Interviewer: The target is a coenzyme Q-binding protein COQ10 START domain-containing protein from the Terrabacteria group, possibly just one domain of it: MAHVKKSIYIHAPVEKVYALARDPNRWATFYVGLSEAEEITGHGEVGTVVKHHYLMAGMRFPVTSRVLVDSIGPTGAQWKGKIEGPLDGEQTWDYIPKNGGTEVTVSIDYTLPGAVLGRIANRLLVERIQERAMEQTLENLKILCEEGTG

The starting design is a 70-residue minibinder: QKELWEASYEFFEAADEYENDDPKESKKIQRELDLAKASDKYTVEQKIEITRKFIKIAKEAGEKAKKEQQ

Predicted structure:
Amino acid sequence: MAHVKKSIYIHAPVEKVYALARDPNRWATFYVGLSEAEEITGHGEVGTVVKHHYLMAGMRFPVTSRVLVDSIGPTGAQWKGKIEGPLDGEQTWDYIPKNGGTEVTVSIDYTLPGAVLGRIANRLLVERIQERAMEQTLENLKILCEEGTG
Amino acid sequence: QKELWEASYEFFEAADEYENDDPKESKKIQRELDLAKASDKYTVEQKIEITRKFIKIAKEAGEKAKKEQQ
Repeated sequence: MAHVKKSIYIHAPVEKVYALARDPNRWATFYVGLSEAEEITGHGEVGTVVKHHYLMAGMRFPVTSRVLVDSIGPTGAQWKGKIEGPLDGEQTWDYIPKNGGTEVTVSIDYTLPGAVLGRIANRLLVERIQERAMEQTLENLKILCEEGTG
Repeated sequence: QKELWEASYEFFEAADEYENDDPKESKKIQRELDLAKASDKYTVEQKIEITRKFIKIAKEAGEKAKKEQQ
């Protein structure tokens, strides 16, 4: 079990940031390694299922994402999702209003697939790359929210 | 879309290595690519071509950094 926790400040209100981030049709535009959705059942609400692929260690893993929490209110927003397949993981995204913008924190627990461990001798290198991928994912989201039209 | 997805990841890997050597320049290049990919004025094929150009830049910078360590 590996863990990633990263935060970023986005100069945009929670409503704008969350609307972009919760939309399954937008995930591939900011989430490093995640492919365009091949099939979507739902519209982003709890119970939405997305079939797509994830790149890790040069390998393409078919994965299914399930939305577990899709919540926004006066104190902020929270999203939770589970990813299943050869790669298993669960992630929580917290969106806290702060100084007119949004503090976004992502926490991810995931299991490295045996195929990855068999191909890559250094588990810590794979885990470091996944941490960097999530840092870039947050920076991509920031760019889209602050400079994109979405 | 599959080709852009794979090219984008290849750039991420190349830029990650470069970031250790020159973090400010690496972030500048990554930002430029992200803005180009988010733009409505490029086709998917044009975005792929732009991404591959940036992959070359990142790889050349990484090779230069390795030589300077020798």

How does it sit?

Designer: Two helices meet the target. On the first, W5 and Y9 lie against the patch around target G33 and L55, F12 rests between target V32 and the helix bearing I129, and D16 pairs with target R132. On the second, R31, D34 and L35 gather around target I143. All structures and binding effects here come from computation, not measurement.

Interviewer: What does the first trial, Y9T+D16E, do?

Designer: Y9 lies against target V32, G33 and L55, and D16 forms a salt bridge with target R132. The pair is predicted to be harmful, and no reliable pose emerges. Threonine probably covers less surface than the aromatic ring, but neither mutation is tested alone.

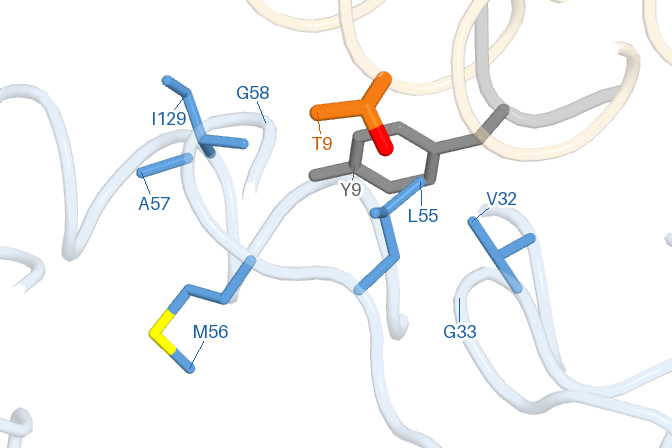
Y9T near target V32, G33 and L55, with the old side chain gray, the new one orange and target residues blue. These views use one predicted model apiece and draw its polar contacts as dashes; the text counts only contacts that most of the models share.

Interviewer: And E19L+D34F?

Designer: E19 pairs with target R132, and D34 touches target I143. Together the mutations are predicted to be very helpful. L19 has no steady contact, while F34 spreads over target T29, N140, I143 and L144. A ring plausibly suits this largely nonpolar patch better than a charge, though L19 may contribute. This variant becomes the parent, the best design so far, on which further mutations are made.

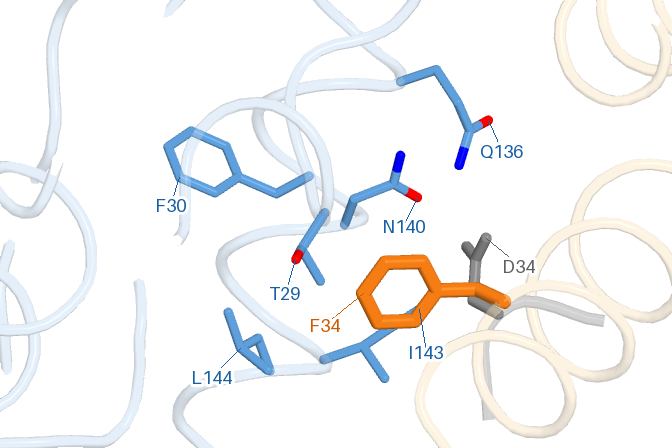
D34F beside target T29, N140, I143 and L144.

Interviewer: What about Q1S, at the binder's tip?

Designer: Q1 only grazes target E36. Serine is predicted to be helpful and is carried forward. Its backbone hydrogen-bonds to E36, so the smaller side chain may let the chain end settle against that target loop.

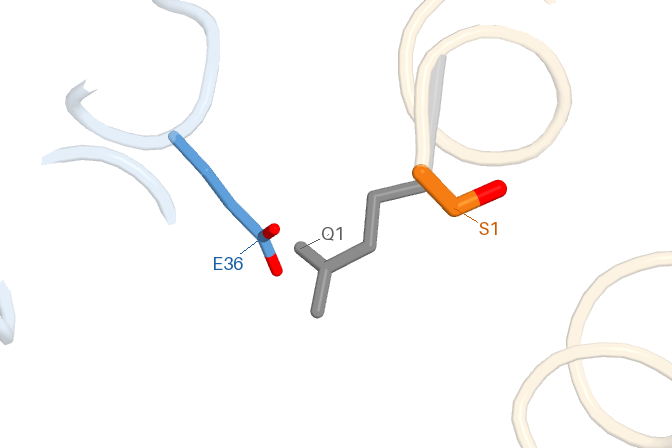
Q1S next to target E36.

Interviewer: How does R31V fare?

Designer: R31 lies along target I143 and E147, forming a salt bridge with the latter. Valine is predicted to be very harmful, leaving no dependable pose. It lacks arginine's reach and charge and is less comfortable in a helix, any of which could matter.

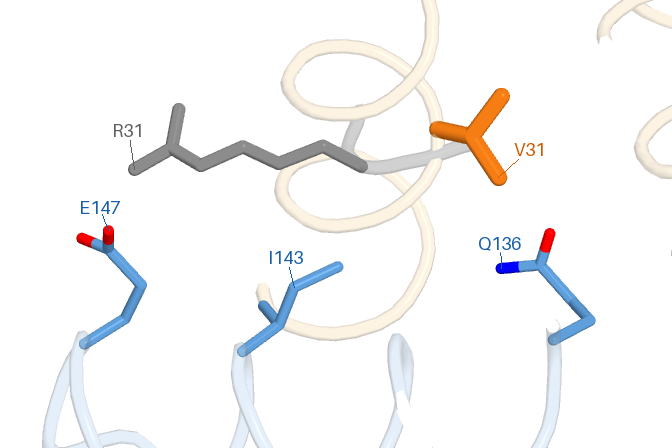
R31V laid onto the parent's pose, near target I143 and E147.

Interviewer: What happens with K2W+F12M?

Designer: K2 has no stable partner, while F12 touches target V32, I129, R132, A133 and Q136. The prediction is that this pair is very harmful. W2 reaches target H53 and R60, but M12 loses target Q136, and the binder's S1 hydrogen bond disappears. Flexible methionine may fill the site less well than a ring, or the tryptophan may disturb the tip.

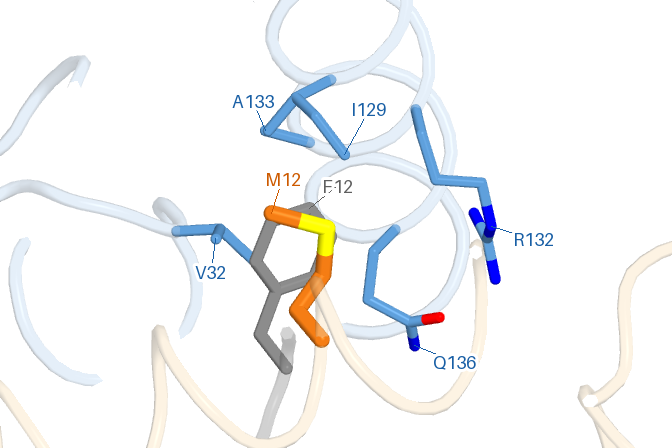
F12M among target V32, I129, R132, A133 and Q136.

Interviewer: And W5F+Y9Q?

Designer: W5 covers target G33 to S35, H53 to L55, and R60, and hydrogen-bonds to the G33 backbone. Y9 keeps its starting contacts and in this parent also bonds to the backbone of target A57. Replacing both is predicted to be severely harmful. F5 loses the hydrogen bond and target H53, Y54 and R60, while Q9 bonds to target G33 and packs only against L55. The likely cost is the shrunken aromatic surface.

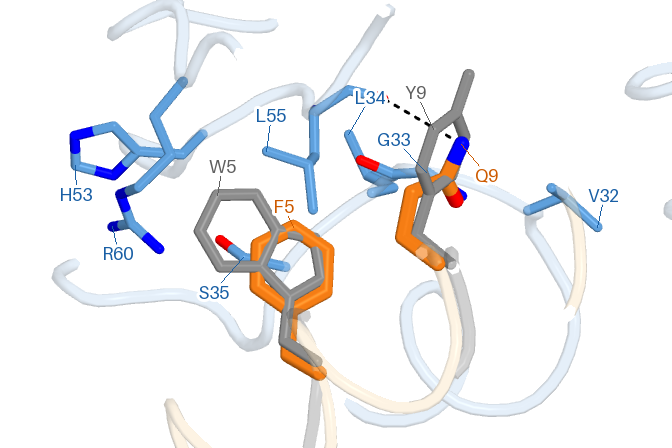
W5F+Y9Q facing target G33, S35, H53 and L55.

Interviewer: What does Q30R do on the second helix?

Designer: Q30 leans on target Q136 and hydrogen-bonds to it. Arginine is predicted to be harmless, with no real gain, so the parent stays. R30 makes the same contacts, which suggests that either long hydrogen-bond donor serves.

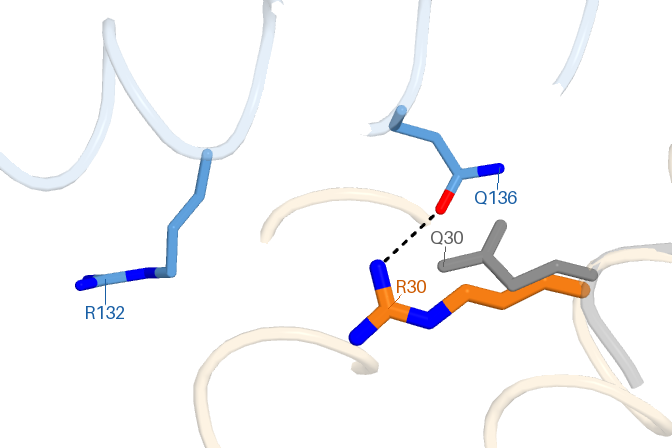
Q30R near target R132 and Q136.

Interviewer: And E6Q+Q30E?

Designer: E6 forms a salt bridge with target R60, and Q30 has its bond to target Q136. This combination is predicted to be harmful. Q6 holds R60 by a hydrogen bond instead, while E30 loses the bond to Q136 and pairs with target R132. Binder Y9 also loses its backbone partner. Perhaps the new salt bridge cannot repay those losses.

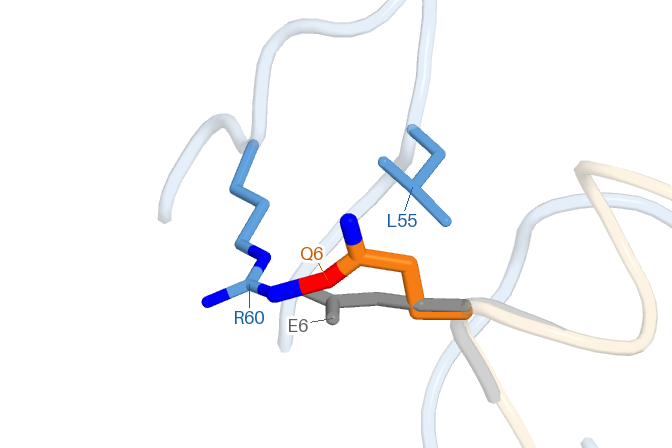
E6Q beside target L55 and R60.

Interviewer: What about A38S?

Designer: A38, on the second helix, makes no lasting target contact. The mutation is predicted to be harmless, leaving things about level, and is not kept. Serine finds no partner either, probably being too short to reach one.

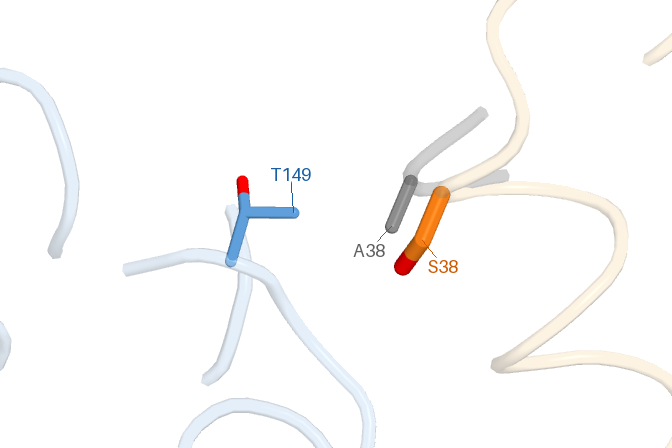
A38S with target T149.

Interviewer: How does K2E+E13M+E25Q compare?

Designer: K2 and E25 have no steady hold on the target, and E13 just brushes target A57 and G58. The set is predicted to be harmless but no better, so the parent stands. E2 pairs with target R60, M13 meets target I129, and Q25 stays free. Meanwhile Y9 loses target V32 and its bond to A57, so gains and losses may cancel.

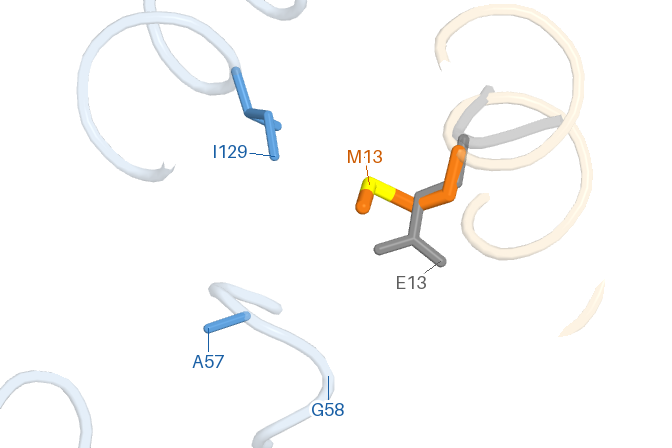
E13M near target A57, G58 and I129.

Interviewer: And W5T+Q30Y+R31M?

Designer: W5 spans the target's G33 loop and L55 strand, Q30 bonds to target Q136, and R31 pairs with target E147. Changing all three is predicted to be very harmful, and the binder cannot be placed with confidence. Stripping contacts from both helices is a likely cause, though the blame cannot be divided.

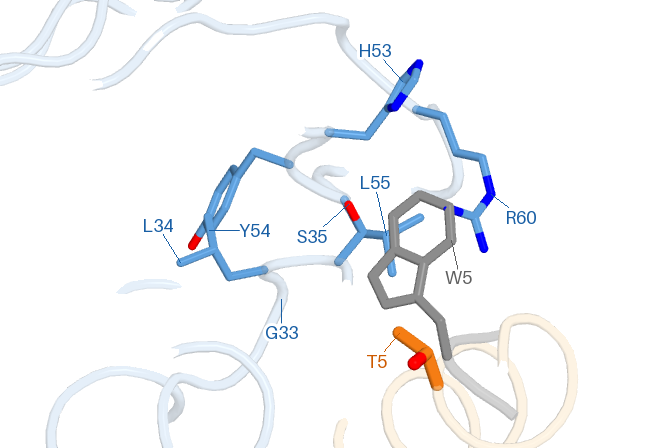
W5T with target G33, H53, L55 and R60.

Interviewer: What comes of Y9Q+L35K+A38F?

Designer: Y9 contacts target V32, G33, L55 and A57, L35 touches target I143 and E147, and A38 is free. This trial is predicted to be strongly harmful. K35 gains a salt bridge to target E147 and F38 reaches target T29, but Q9 keeps only target L55. Losing the tyrosine may be the cause, as in the other Y9 variants, though it never changes alone.

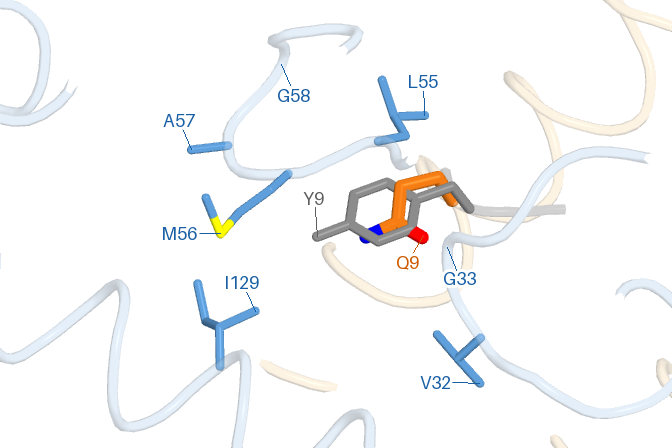
Y9Q beside target V32, G33, L55 and A57.

Interviewer: And R31L+A38V?

Designer: R31 rests on target I143 and pairs with E147, while A38 has no regular contact. The two mutations are predicted to be very harmful, with no trustworthy pose. Leucine suits helices well, so this and R31V together point toward the missing charge or reach.

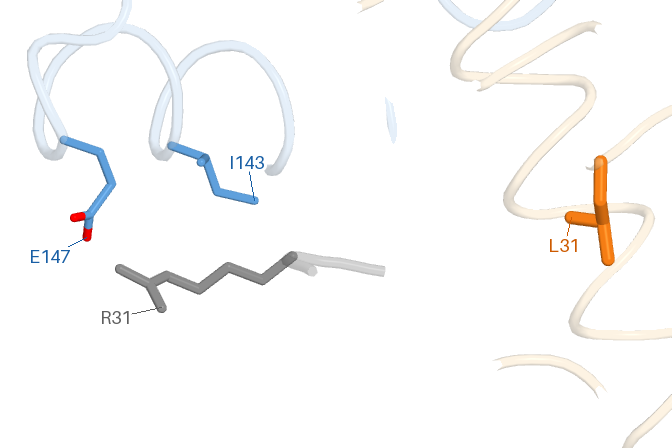
R31L laid onto the parent's pose, by target I143 and E147.

Interviewer: What about E13M+D21Y+A38Q?

Designer: E13 skims target A57 and G58, and neither D21 nor A38 steadily touches the target. The trio is predicted to be helpful and becomes the parent. M13 lies against target A57 and I129, Q38 reaches target L144, and Y21 has no partner. Wider packing may outweigh a few losses, including binder K27's salt bridge with target E139. E13M also appears in a set that changes little, so it cannot simply take the credit.

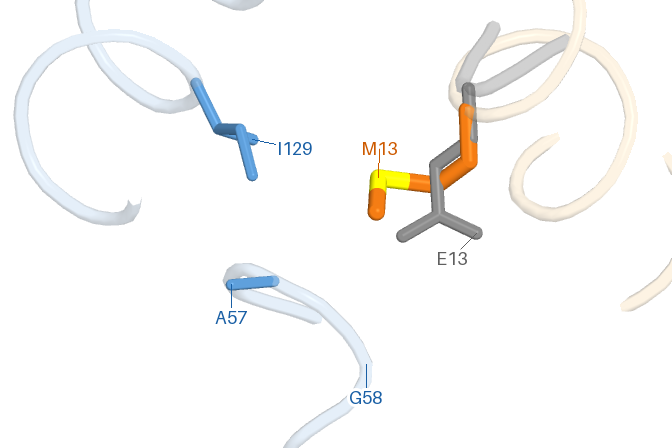
E13M with target A57, G58 and I129.

Interviewer: How does E6P+R31M do?

Designer: E6 and R31 form salt bridges with target R60 and E147, respectively. Their replacement is predicted to be very harmful. P6 touches target R60 and M31 touches target I143, but both bridges are gone, as are the hydrogen bonds from binder S1 and Y9. Lost charge pairing probably matters, and proline may also distort the first helix.

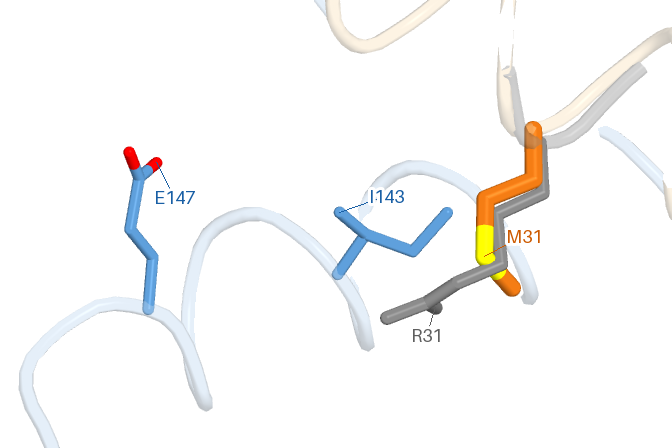
R31M beside target I143 and E147.

Interviewer: And W5S+Y9D+D16E?

Designer: W5 and Y9 cover the target around G33 and L55, and D16 pairs with target R132. The combination is predicted to be severely harmful, and the pose shifts. S5 touches target E36, D9 bonds to target S35 and R60, and E16 moves to target M56, A57 and I129. Without the two rings, the helix seems to slide into polar contacts that are a poor substitute.

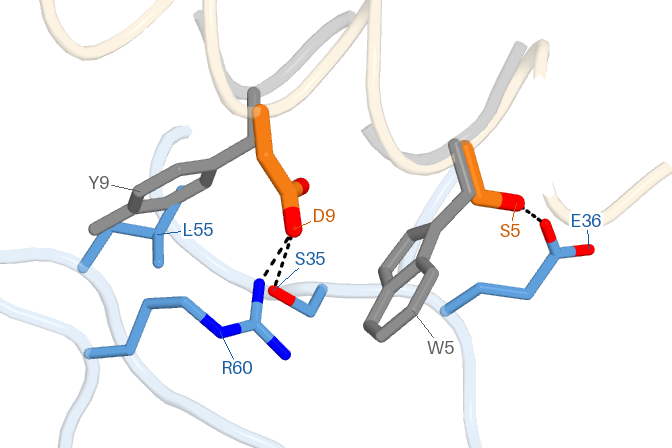
W5S+Y9D near target S35, E36, L55 and R60, with the parent laid onto the new pose.

Interviewer: Which design ranks highest overall?

Designer: The one carrying Q1S+E13M+E19L+D21Y+D34F+A38Q, predicted to be far better than the start, with a confidently modelled interface: SKELWEASYEFFMAADEYLNYDPKESKKIQRELFLAKQSDKYTVEQKIEITRKFIKIAKEAGEKAKKEQQ

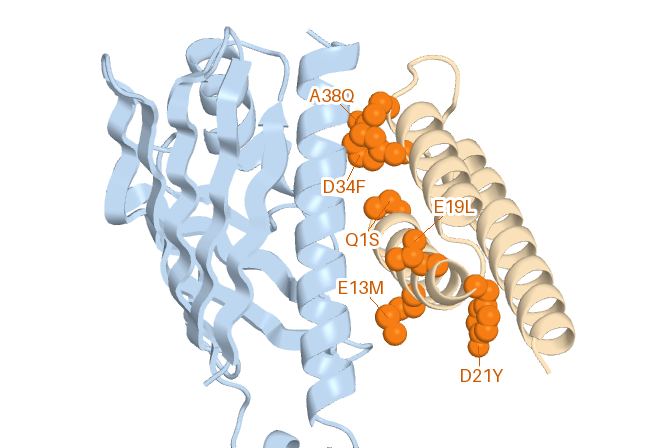
The whole final complex, target pale blue and binder pale orange, with side chains that differ from the start as orange spheres.

Interviewer: So what does this target want from a binder?

Designer: The predictions favor an aromatic face on the first helix: W5 and Y9, which combine broad packing around target G33 and L55 with hydrogen bonds to the target's backbone, and F12 against target V32 and A133. On the second helix they favor a large nonpolar side chain such as F34 over target I143 and L144, beside the long, positive R31 paired with target E147. Acidic E6 and D16 match target R60 and R132. At the edges, serine suits binder position 1, position 30 accepts glutamine or arginine, and M13 and Q38 extend the packing.

The predictions argue against shrinking the aromatic residues, making position 31 nonpolar, or putting proline in the first helix. Most of these preferences rest on combined mutations, but the pattern is consistent: new contacts elsewhere are not predicted to make up for losing the central rings or R31.